The target, a PqqD family protein from Candidatus Gottesmanbacteria: MGWAHHISRGKVMKKITVNKGFVSRKLGKKTMIFDGEKSLLITLNETASEIFKRLLKGEGKEEITLFLKSEYGLNNDTAKRDVDDFLKVLAKENIISIGNKADHG

The starting binder, an antibody Fv: VH: QVQLVQSGAEVKKPGSSVKVSCKASGGIFSISVISWVRQAPGQGLEWMGGILLMLDTTNYAQKFQGRVTITADESTSTAYMELSSLRSEDTAVYYCARAFSLSPPFALDVWGQGTTVTVSS VL: QSVLTQPPSVSEAPRQRVTISCSGSSSKFEDLELNWYQQLPGKAPKLLIYYNDNRPSGVSDRFSGSKSGTSASLAISGLQSEDEADYYCAAEDSSVNAAVFGGGTQLTVL

Structure prediction before any mutation:
């Protein structure tokens, strides 16, 4: 009861970090991500590359959602769903990590 | 609303290739999953393959491996399916469809109108 | 390879209820999520049910899906003449990242 109210008053920011151990390189408008340890090569298309660039600059889920709404004219529910799905794919491939940071300990 | 519009009907000779286009509108094409499904006359639906656009990753049904190529062009919001070495058995209606989610299982919630491909000598 | 088996046809009187079954030959069937599609004559397929028992927006609540053990079912209540169509179940085979359709069931409303 009080927990939910206290949490909603604190600044809880979803932290997205790009994991280390990958080498990325632009190839035209696409991005290639190589994980030498897993012998894994992942190619991001133009849109995914732009989102990845924003993630590297420290943008979070909220900023990426706003970018997609603005760029593609999407309603809020569609943009949020697409961002959630995209981040899940990147996290499943261990390219990013997603966590929460509470404003106080 | 998302819509998929496919290229027109084609008549082909055995041994040739066909390339069917699927133009998307009303949504983010670039982070979509597009599948290709065909239906021979009087027969059921048969999944051919699909593309996860954001990772530029394709998967093909084993039956079509080596004959089918699925590609996409983000700038025109168009997916393509090319089937080579055509046989009379490839006479079918070819559909493109968009998945509901970017993760499996892919529920195909938007379908193109279908493209009839007839293979005859 | 996974195979999804459906009866080739079913029939039932108007206003009645019909079920269309879908079963798998693979031991992995219990782990599959099933989608159902309706195909009216001459039309593209339409998603009716996704992930076993969910209805997309705009699909009548006369349609329902269920899955138990080695079998899944699509139920249609209050049958109407416009329900005459072919119905397909479909699943993902995660071992090969591929979709599989059942053979389809032709529904006749007599």
């Amino acid at each position: 009861m009080g927990w939910a109210h206290h949490i909603s008053r604190g600044k809880v920011m979803k932290k997205i970090t790009v994991n280390k151990g990958f080498v990325s390189r632009k190839l035209g408008k696409k991005t290639m991500i190589f994980d030498g340890e897993k012998s894994l090569l992942i190619t991001l298309n133009e849109t995914a590359s732009e989102i990845f660039k924003r993630l590297l600059k420290g943008e979070g889920k909220e900023e990426i959602t706003l970018f997609l709404k603005s760029e593609y004219g999407l309603n809020n529910d569609t943009a949020k769903r697409d961002v959630d799905d995209f981040l899940k794919v990147l996290a499943k491939e261990n390219i990013i990590s997603i966590g929460n940071k509470a404003d106080h300990g | 609303q998302v819509q998929l519009v496919q290229s027109g009907a084609e008549v082909k000779k055995p041994g040739s290739s066909v390339k069917v286009s699927c133009k998307a509108s009303g949504g983010i094409f670039s982070i979509s999953v597009i599948s290709w499904v065909r239906q021979a006359p009087g027969q059921g639906l048969e999944w051919m393959g699909g593309i996860l656009l954001m990772l530029d990753t394709t998967n093909y049904a084993q039956k079509f491996q080596g004959r089918v190529t699925i590609t996409a062009d983000e700038s025109t919001s168009t997916a393509y399916m090319e089937l080579s070495s055509l046989r009379s058995e490839d006479t079918a209606v070819y559909y493109c469809a968009r998945a509901f989610s970017l993760s499996p299982p892919f529920a195909l919630d938007v379908w193109g109108q279908g493209t009839t491909v007839t293979v005859s000598s | 390879q996974s195979v999804l088996t459906q009866p080739p046809s079913v029939s039932e009187a108007p206003r009645q209820r019909v079920t269309i079954s879908c079963s798998g030959s693979s031991s992995k069937f219990e782990d599959l999520e099933l989608n159902w599609y309706q195909q009216l004559p001459g039309k593209a397929p339409k998603l009716l049910i996704y992930y076993n028992d969910n209805r997309p927006s705009g699909v009548s609540d006369r349609f329902s899906g269920s899955k138990s053990g080695t079998s899944a079912s699509l139920a249609i209540s209050g049958l109407q003449s416009e329900d005459e169509a072919d119905y397909y179940c479909a699943a993902e085979d995660s071992s090969v990242n591929a979709a599989v359709f059942g053979g389809g069931t032709q529904l006749t409303v007599l």

The site combined a helical surface, including Thr47, Leu68, Asp82, Asp85, Phe86 and Val89, with the strand residues Lys30 and Ile42 to Leu44 and the loop residues Asn45 and Leu74. Target residues carry no prefix here. Binder residues are marked H: or L: for the heavy or light chain and are numbered sequentially along it. All structures and outcomes were a prediction model's view of the interface, and none was measured in a laboratory.

The starting binder engaged through its heavy chain. In CDR-H1, H:Ile28 lay against Leu68, Tyr72 and Leu74, H:Ser30 hydrogen-bonded to Asn45 and Thr47, and H:Ile31 met Thr47 and Asp82. In CDR-H2, the backbones of H:Leu53 and H:Met54 bonded to Asn45, H:Met54 and H:Leu55 reached Phe86 and Val89 respectively, and H:Asp56 formed a salt bridge with Lys30. From CDR-H3, H:Leu102 rested against Asp85. Each variant was made from, and compared with, the best design up to that point, called the parent sequence.

## Variant 1: H:G27I

Introduced into the binder, H:G27I gave a predicted affinity that was conserved. H:Gly27 in CDR-H1 had only grazed Leu74, and isoleucine found no lasting partner. The added hydrophobic bulk apparently covered no target surface, and the mutation was not kept.

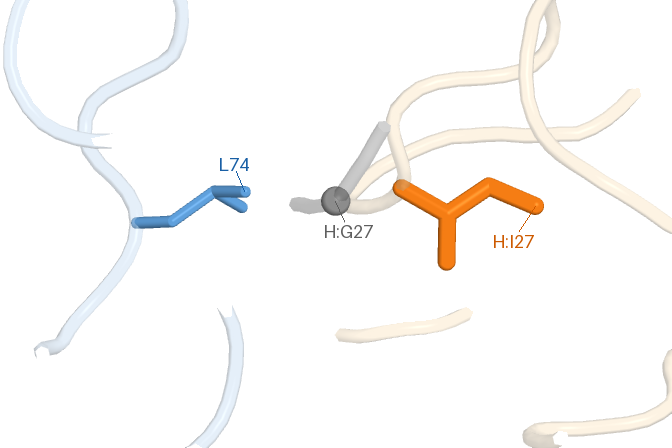
H:G27I beside Leu74, with the old side chain in gray, the new one in orange and target residues in blue. These views use one predicted model apiece and draw its polar contacts as dashes; the text goes by what most predictions agree on, which may be fewer bonds.

## Variant 2: H:F100V/L102I

With H:F100V/L102I, predicted binding came out weaker than for the parent sequence. In CDR-H3, H:Phe100 had brushed Arg81 and H:Leu102 had lain against Asp85, but the variant could not be placed reliably on the target. Both new residues branch next to the backbone, which might have constrained the loop, though neither could be blamed individually.

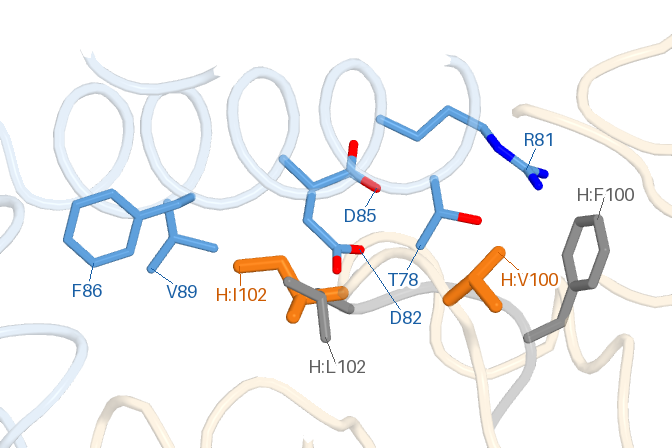
H:F100V/L102I near Arg81, Asp82, Asp85, Phe86 and Val89.

## Variant 3: H:P104R

Comparing H:P104R with the parent sequence, the predicted advantage in binding went to the variant. Neither proline nor arginine at this CDR-H3 position touched the target consistently, so direct contacts did not explain the gain. Removing the proline ring may have let the loop settle differently. The mutation was carried forward.

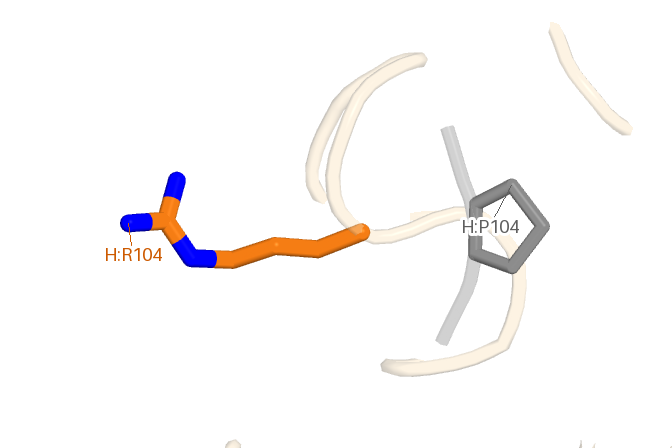
H:P104R, with the old binder laid onto the new pose and no target residue close enough to draw.

## Variant 4: H:M54T/L102N

The pair H:M54T/L102N compromised the predicted affinity. H:Thr54 preserved the backbone-to-backbone bond with Asn45 and still met Phe86, but lost methionine's contact with Val89. H:Asn102 kept what leucine had in this parent, a backbone bond to Asp85 and packing against Asp85 and Val89, and added another hydrogen bond to Asp85. That bond evidently did not compensate for the changes, whose separate costs remained unresolved.

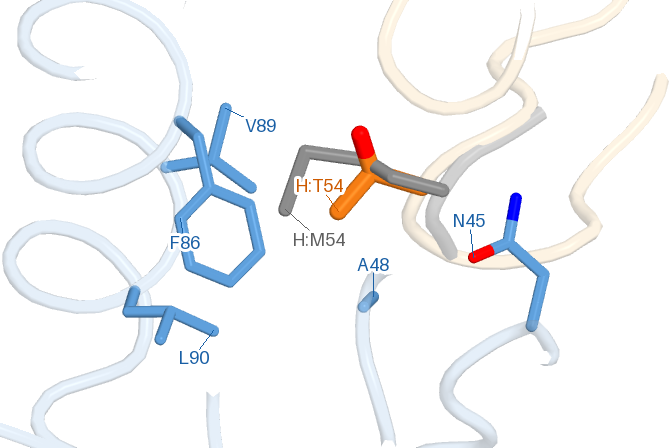
H:M54T, one of the two mutations, with Asn45, Ala48, Phe86, Val89 and Leu90.

## Variant 5: H:L102E

With H:L102E, modelled binding was far weaker than for the parent sequence. Leucine had spanned Asp85 and Val89, whereas glutamate left no dependable model of the complex. A carboxylate here would probably be repelled by Asp85 and poorly hydrated beside Val89.

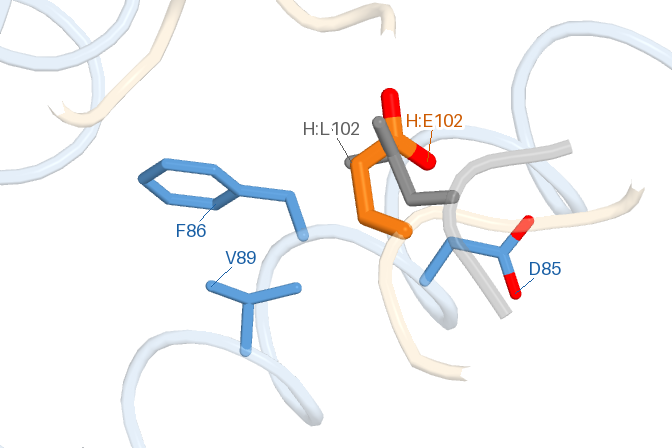
H:L102E near Asp85, Phe86 and Val89.

## Variant 6: H:L55V

Between H:L55V and the parent sequence, predicted binding favored the parent. Leucine had reached from CDR-H2 to the helical Val89, while the shorter valine met Ile42 on the strand instead. The neighboring H:Met54 also lost Val89. Hydrophobic character alone thus seemed insufficient without the length to reach the helix.

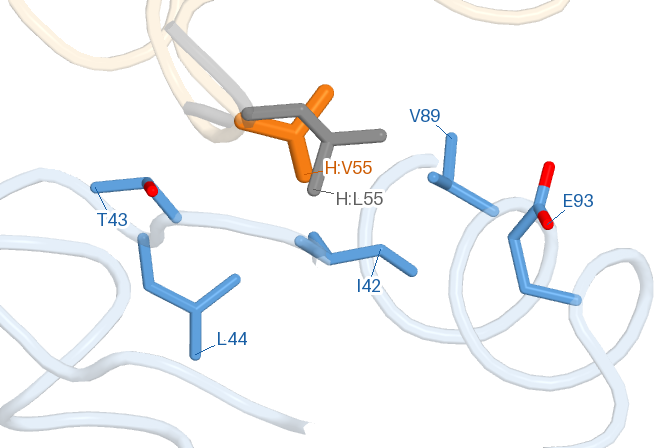
H:L55V among Ile42, Leu44, Val89 and Glu93.

## Variant 7: H:L55D

Placed in the binder, H:L55D severely compromised the predicted affinity. Leucine's contact with Val89 gave way to a complex with no trustworthy arrangement. Aspartate is short and charged, so it probably suited neither the nonpolar surroundings nor the nearby acid Glu93.

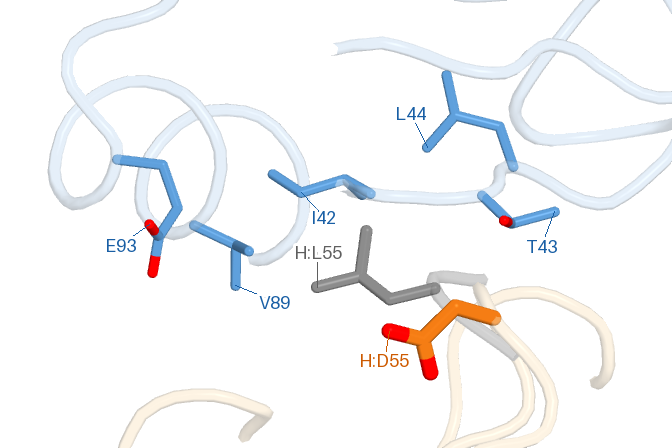
H:L55D near Ile42, Leu44, Val89 and Glu93.

## Variant 8: H:L55M

With H:L55M, computed binding came out about equal to that of the parent sequence. Methionine retained Val89 and also touched Ile42, Leu44 and Glu93. Reaching Val89 with a nonpolar chain appeared to be what mattered, and the wider contact may have been offset by the cost of ordering a flexible side chain. Leucine stayed.

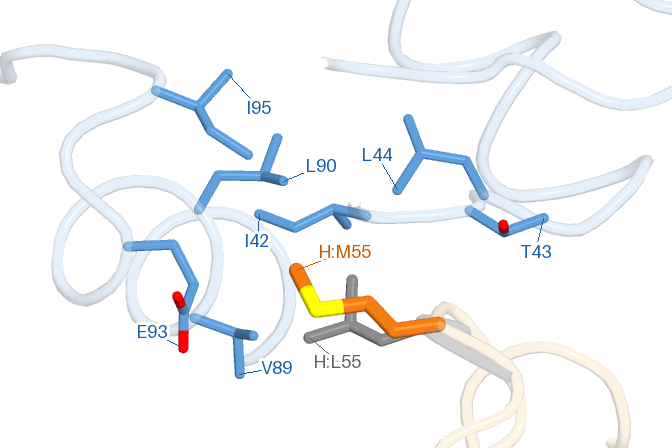
H:L55M with Ile42, Leu44, Val89, Leu90 and Glu93.

## Variant 9: H:L53K

For H:L53K against the parent sequence, the parent held a large predicted advantage. H:Leu53 had bonded to Asn45 through its backbone, which lysine could in principle also do, yet no convincing pose emerged. The contacts offered no explanation, although the positive charge may have disturbed CDR-H2 or its approach to the target.

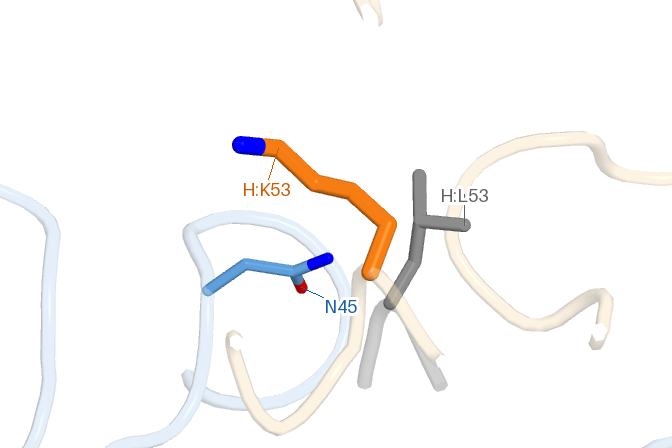
H:L53K beside Asn45.

## Variant 10: H:S30G/L102Y

The combination H:S30G/L102Y conserved the predicted affinity. H:Gly30 kept the backbone bond to Asn45 but gave up serine's hydrogen bond and packing with Thr47. H:Tyr102 reproduced leucine's contacts with Asp85 and Val89. Either both mutations were tolerated or their effects cancelled, and neither was retained.

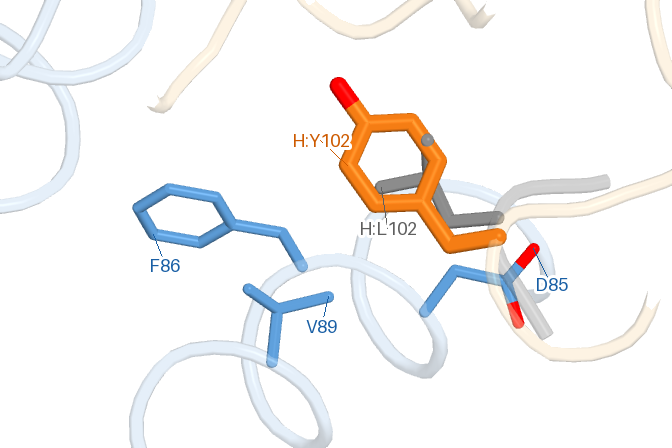
H:L102Y, one of the two mutations, against Asp85, Phe86 and Val89.

## Variant 11: H:I31M

With H:I31M, predicted binding was stronger than for the parent sequence. In that parent, H:Ile31 had met only Asp82, while methionine also reached Thr47 and Leu68. Elsewhere, H:Met54 exchanged Val89 for Ala48, the framework residue H:Glu74 gained a hydrogen bond to Asn45, and H:Ile28 and H:Ser30 lost their packing with Leu68 and Thr47, respectively. A nonpolar side chain without isoleucine's branch beside the backbone may have fitted better among these helices. The variant became the parent sequence.

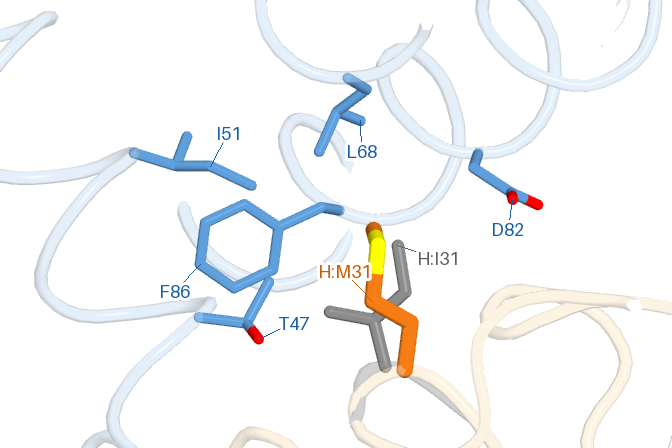
H:I31M among Thr47, Ile51, Leu68, Asp82 and Phe86.

## Variant 12: H:D56M

Set against the parent sequence, H:D56M tied in predicted binding. The salt bridge with Lys30 was replaced by packing against Lys30 and Asn45, while contact with Thr43 persisted. H:Ile28 regained Leu68, H:Met31 reached Ile51, and H:Glu74 moved its hydrogen bond from Asn45 to the backbone of Glu46. The ion pair appeared replaceable, perhaps because water competes well for such charges. Aspartate remained.

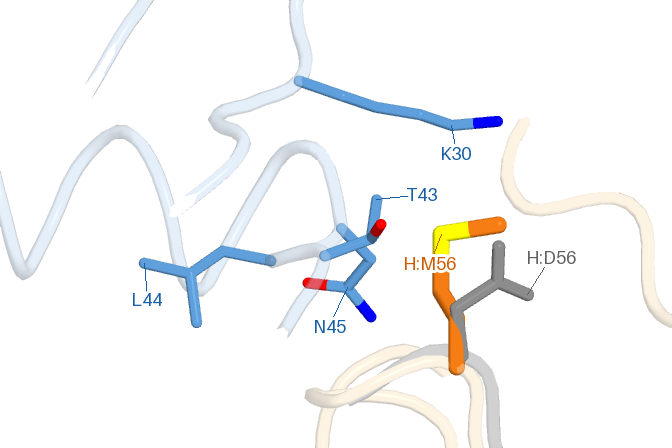
H:D56M with Lys30, Thr43, Leu44 and Asn45.

## Variant 13: H:L102I

Introduced alone, H:L102I left the predicted affinity essentially unchanged. Isoleucine kept leucine's current partners, Asp85 and Phe86, and added Val89, but lost the backbone bond to Asp85. This tolerance cast suspicion on H:F100V in variant 2, although the parent sequence had since changed. Leucine was kept.

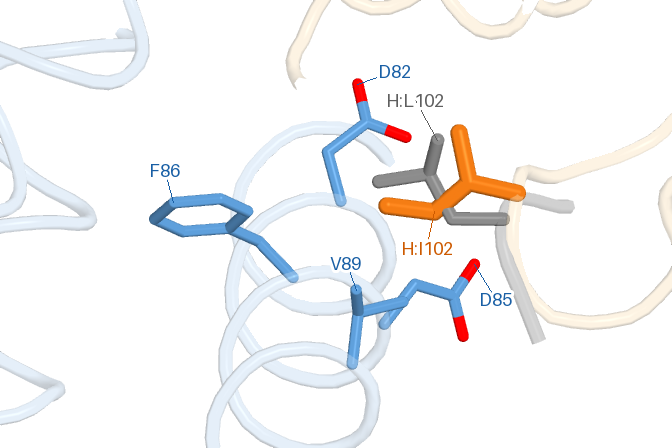
H:L102I near Asp82, Asp85, Phe86 and Val89.

## Variant 14: H:M31L/F100L

With H:M31L/F100L, predicted binding came out far stronger than for the parent sequence. H:Leu31 kept Thr47 and traded Leu68 and Asp82 for the aromatic Phe86. H:Leu100 had no persistent target contact, where phenylalanine had skimmed Arg81. Packing returned between H:Ile28 and Leu68, H:Ser30 and Thr47, and H:Met54 and Val89, while H:Met54 left Ala48 and H:Glu74 lost its bond to Asn45.

The compact leucine may have filled the space beside Phe86 while leaving room for its neighbors, but an effect of H:Leu100 on CDR-H3 could not be excluded. Both mutations were carried forward.

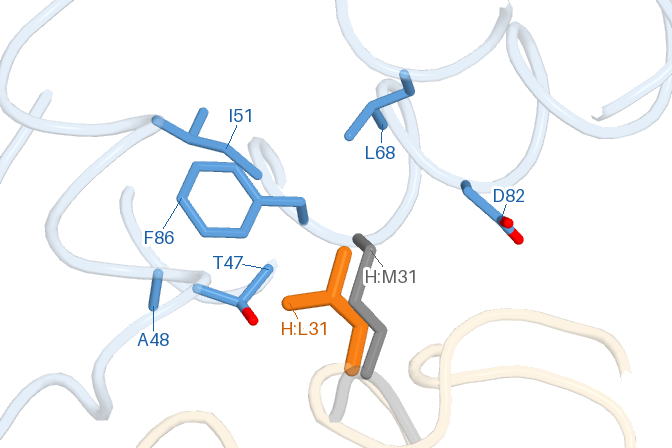
H:M31L, one of the two mutations, among Thr47, Leu68, Asp82 and Phe86.

## Variant 15: H:L31M/S103N

Between H:L31M/S103N and the parent sequence, predicted binding heavily favored the parent. Methionine left Phe86 and returned to Leu68 and Asp82, undoing the neighboring packing gains of variant 14. H:Asn103 hydrogen-bonded to Asp85, which serine had scarcely reached, and touched His5. The binder shifted, bringing H:Val33 and H:Leu52 against Trp3. The result was consistent with a preference for H:Leu31, but the asparagine could equally have caused the loss.

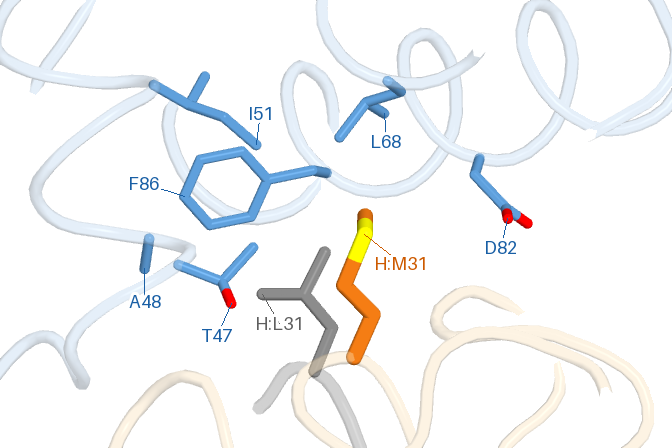
H:L31M, one of the two mutations, with Thr47, Leu68, Asp82 and Phe86.

## Variant 16: H:L53Q

In the binder, H:L53Q gave a conserved predicted affinity. Glutamine made the same backbone bond to Asn45 as leucine. Since a neutral polar residue was accepted, the trouble with lysine more likely arose from charge than from polarity. The parent sequence was unchanged.

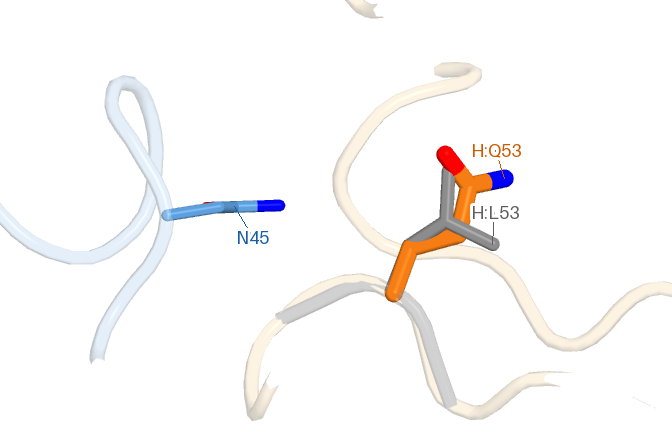
H:L53Q beside Asn45.

## Variant 17: H:M54T

With H:M54T alone, modelled binding was weaker than for the parent sequence. Threonine retained the Asn45 backbone bond and Phe86, but lost Val89 and Leu90. The binder moved, so that H:Ile28 formed a backbone bond to Asp82 and H:Leu31 touched Ile51 and Asp82. These additions apparently could not replace methionine's hydrophobic reach. This mutation might therefore have accounted for variant 4, leaving the effect of H:Asn102 uncertain.

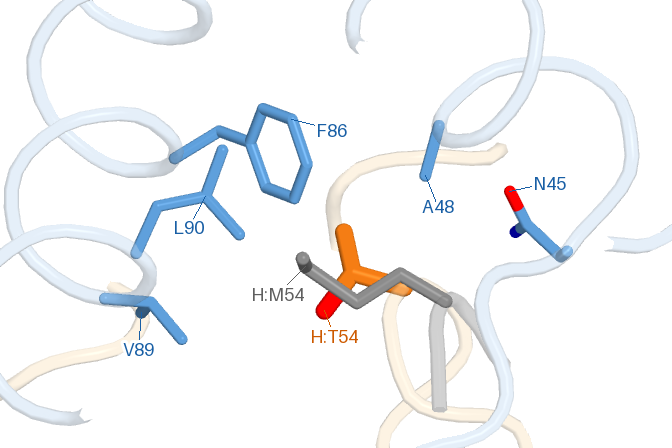
H:M54T with Asn45, Ala48, Phe86, Val89 and Leu90.

## The resulting design

The best design was variant 14, which differed from the start by H:I31L/F100L/P104R. It had a confidently modelled interface and far stronger predicted binding than the starting Fv.

Its sequence: VH: QVQLVQSGAEVKKPGSSVKVSCKASGGIFSLSVISWVRQAPGQGLEWMGGILLMLDTTNYAQKFQGRVTITADESTSTAYMELSSLRSEDTAVYYCARALSLSRPFALDVWGQGTTVTVSS VL: QSVLTQPPSVSEAPRQRVTISCSGSSSKFEDLELNWYQQLPGKAPKLLIYYNDNRPSGVSDRFSGSKSGTSASLAISGLQSEDEADYYCAAEDSSVNAAVFGGGTQLTVL

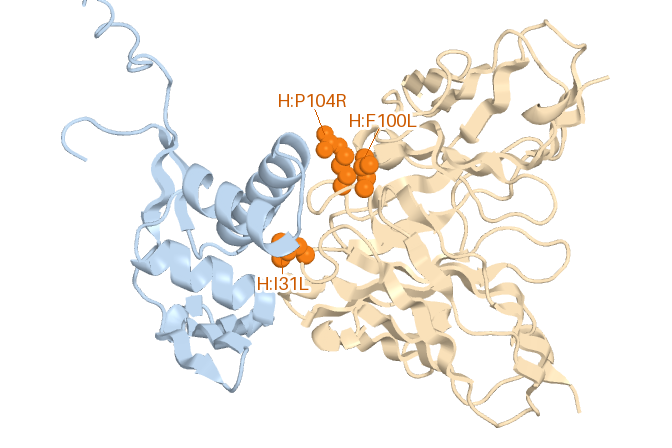
The final complex, with the target in pale blue, the binder in pale orange and the side chains that differ from the start as orange spheres.

The predictions favored nonpolar coverage of Phe86, Val89 and Leu90, held in register by backbone bonds from H:Ser30, H:Leu53 and H:Met54 to Asn45. That coverage called for a long side chain such as methionine at H:54, leucine or methionine at H:55, and leucine or isoleucine at H:102, where tyrosine also passed in a double mutant. At H:31, methionine outperformed isoleucine, and leucine was favored in combination with H:Leu100. H:Arg104 helped without a steady target contact. H:Ile28 covered Leu68, Tyr72 and Leu74, and H:Glu74 bonded to Glu46 and Thr47, though neither binder residue was varied.

There was latitude for glutamine at H:53 and methionine at H:56, while bulk at H:27 added nothing. The predictions argued against shortening H:54 or H:55, and most strongly against acidic residues at H:55 or H:102 and lysine at H:53.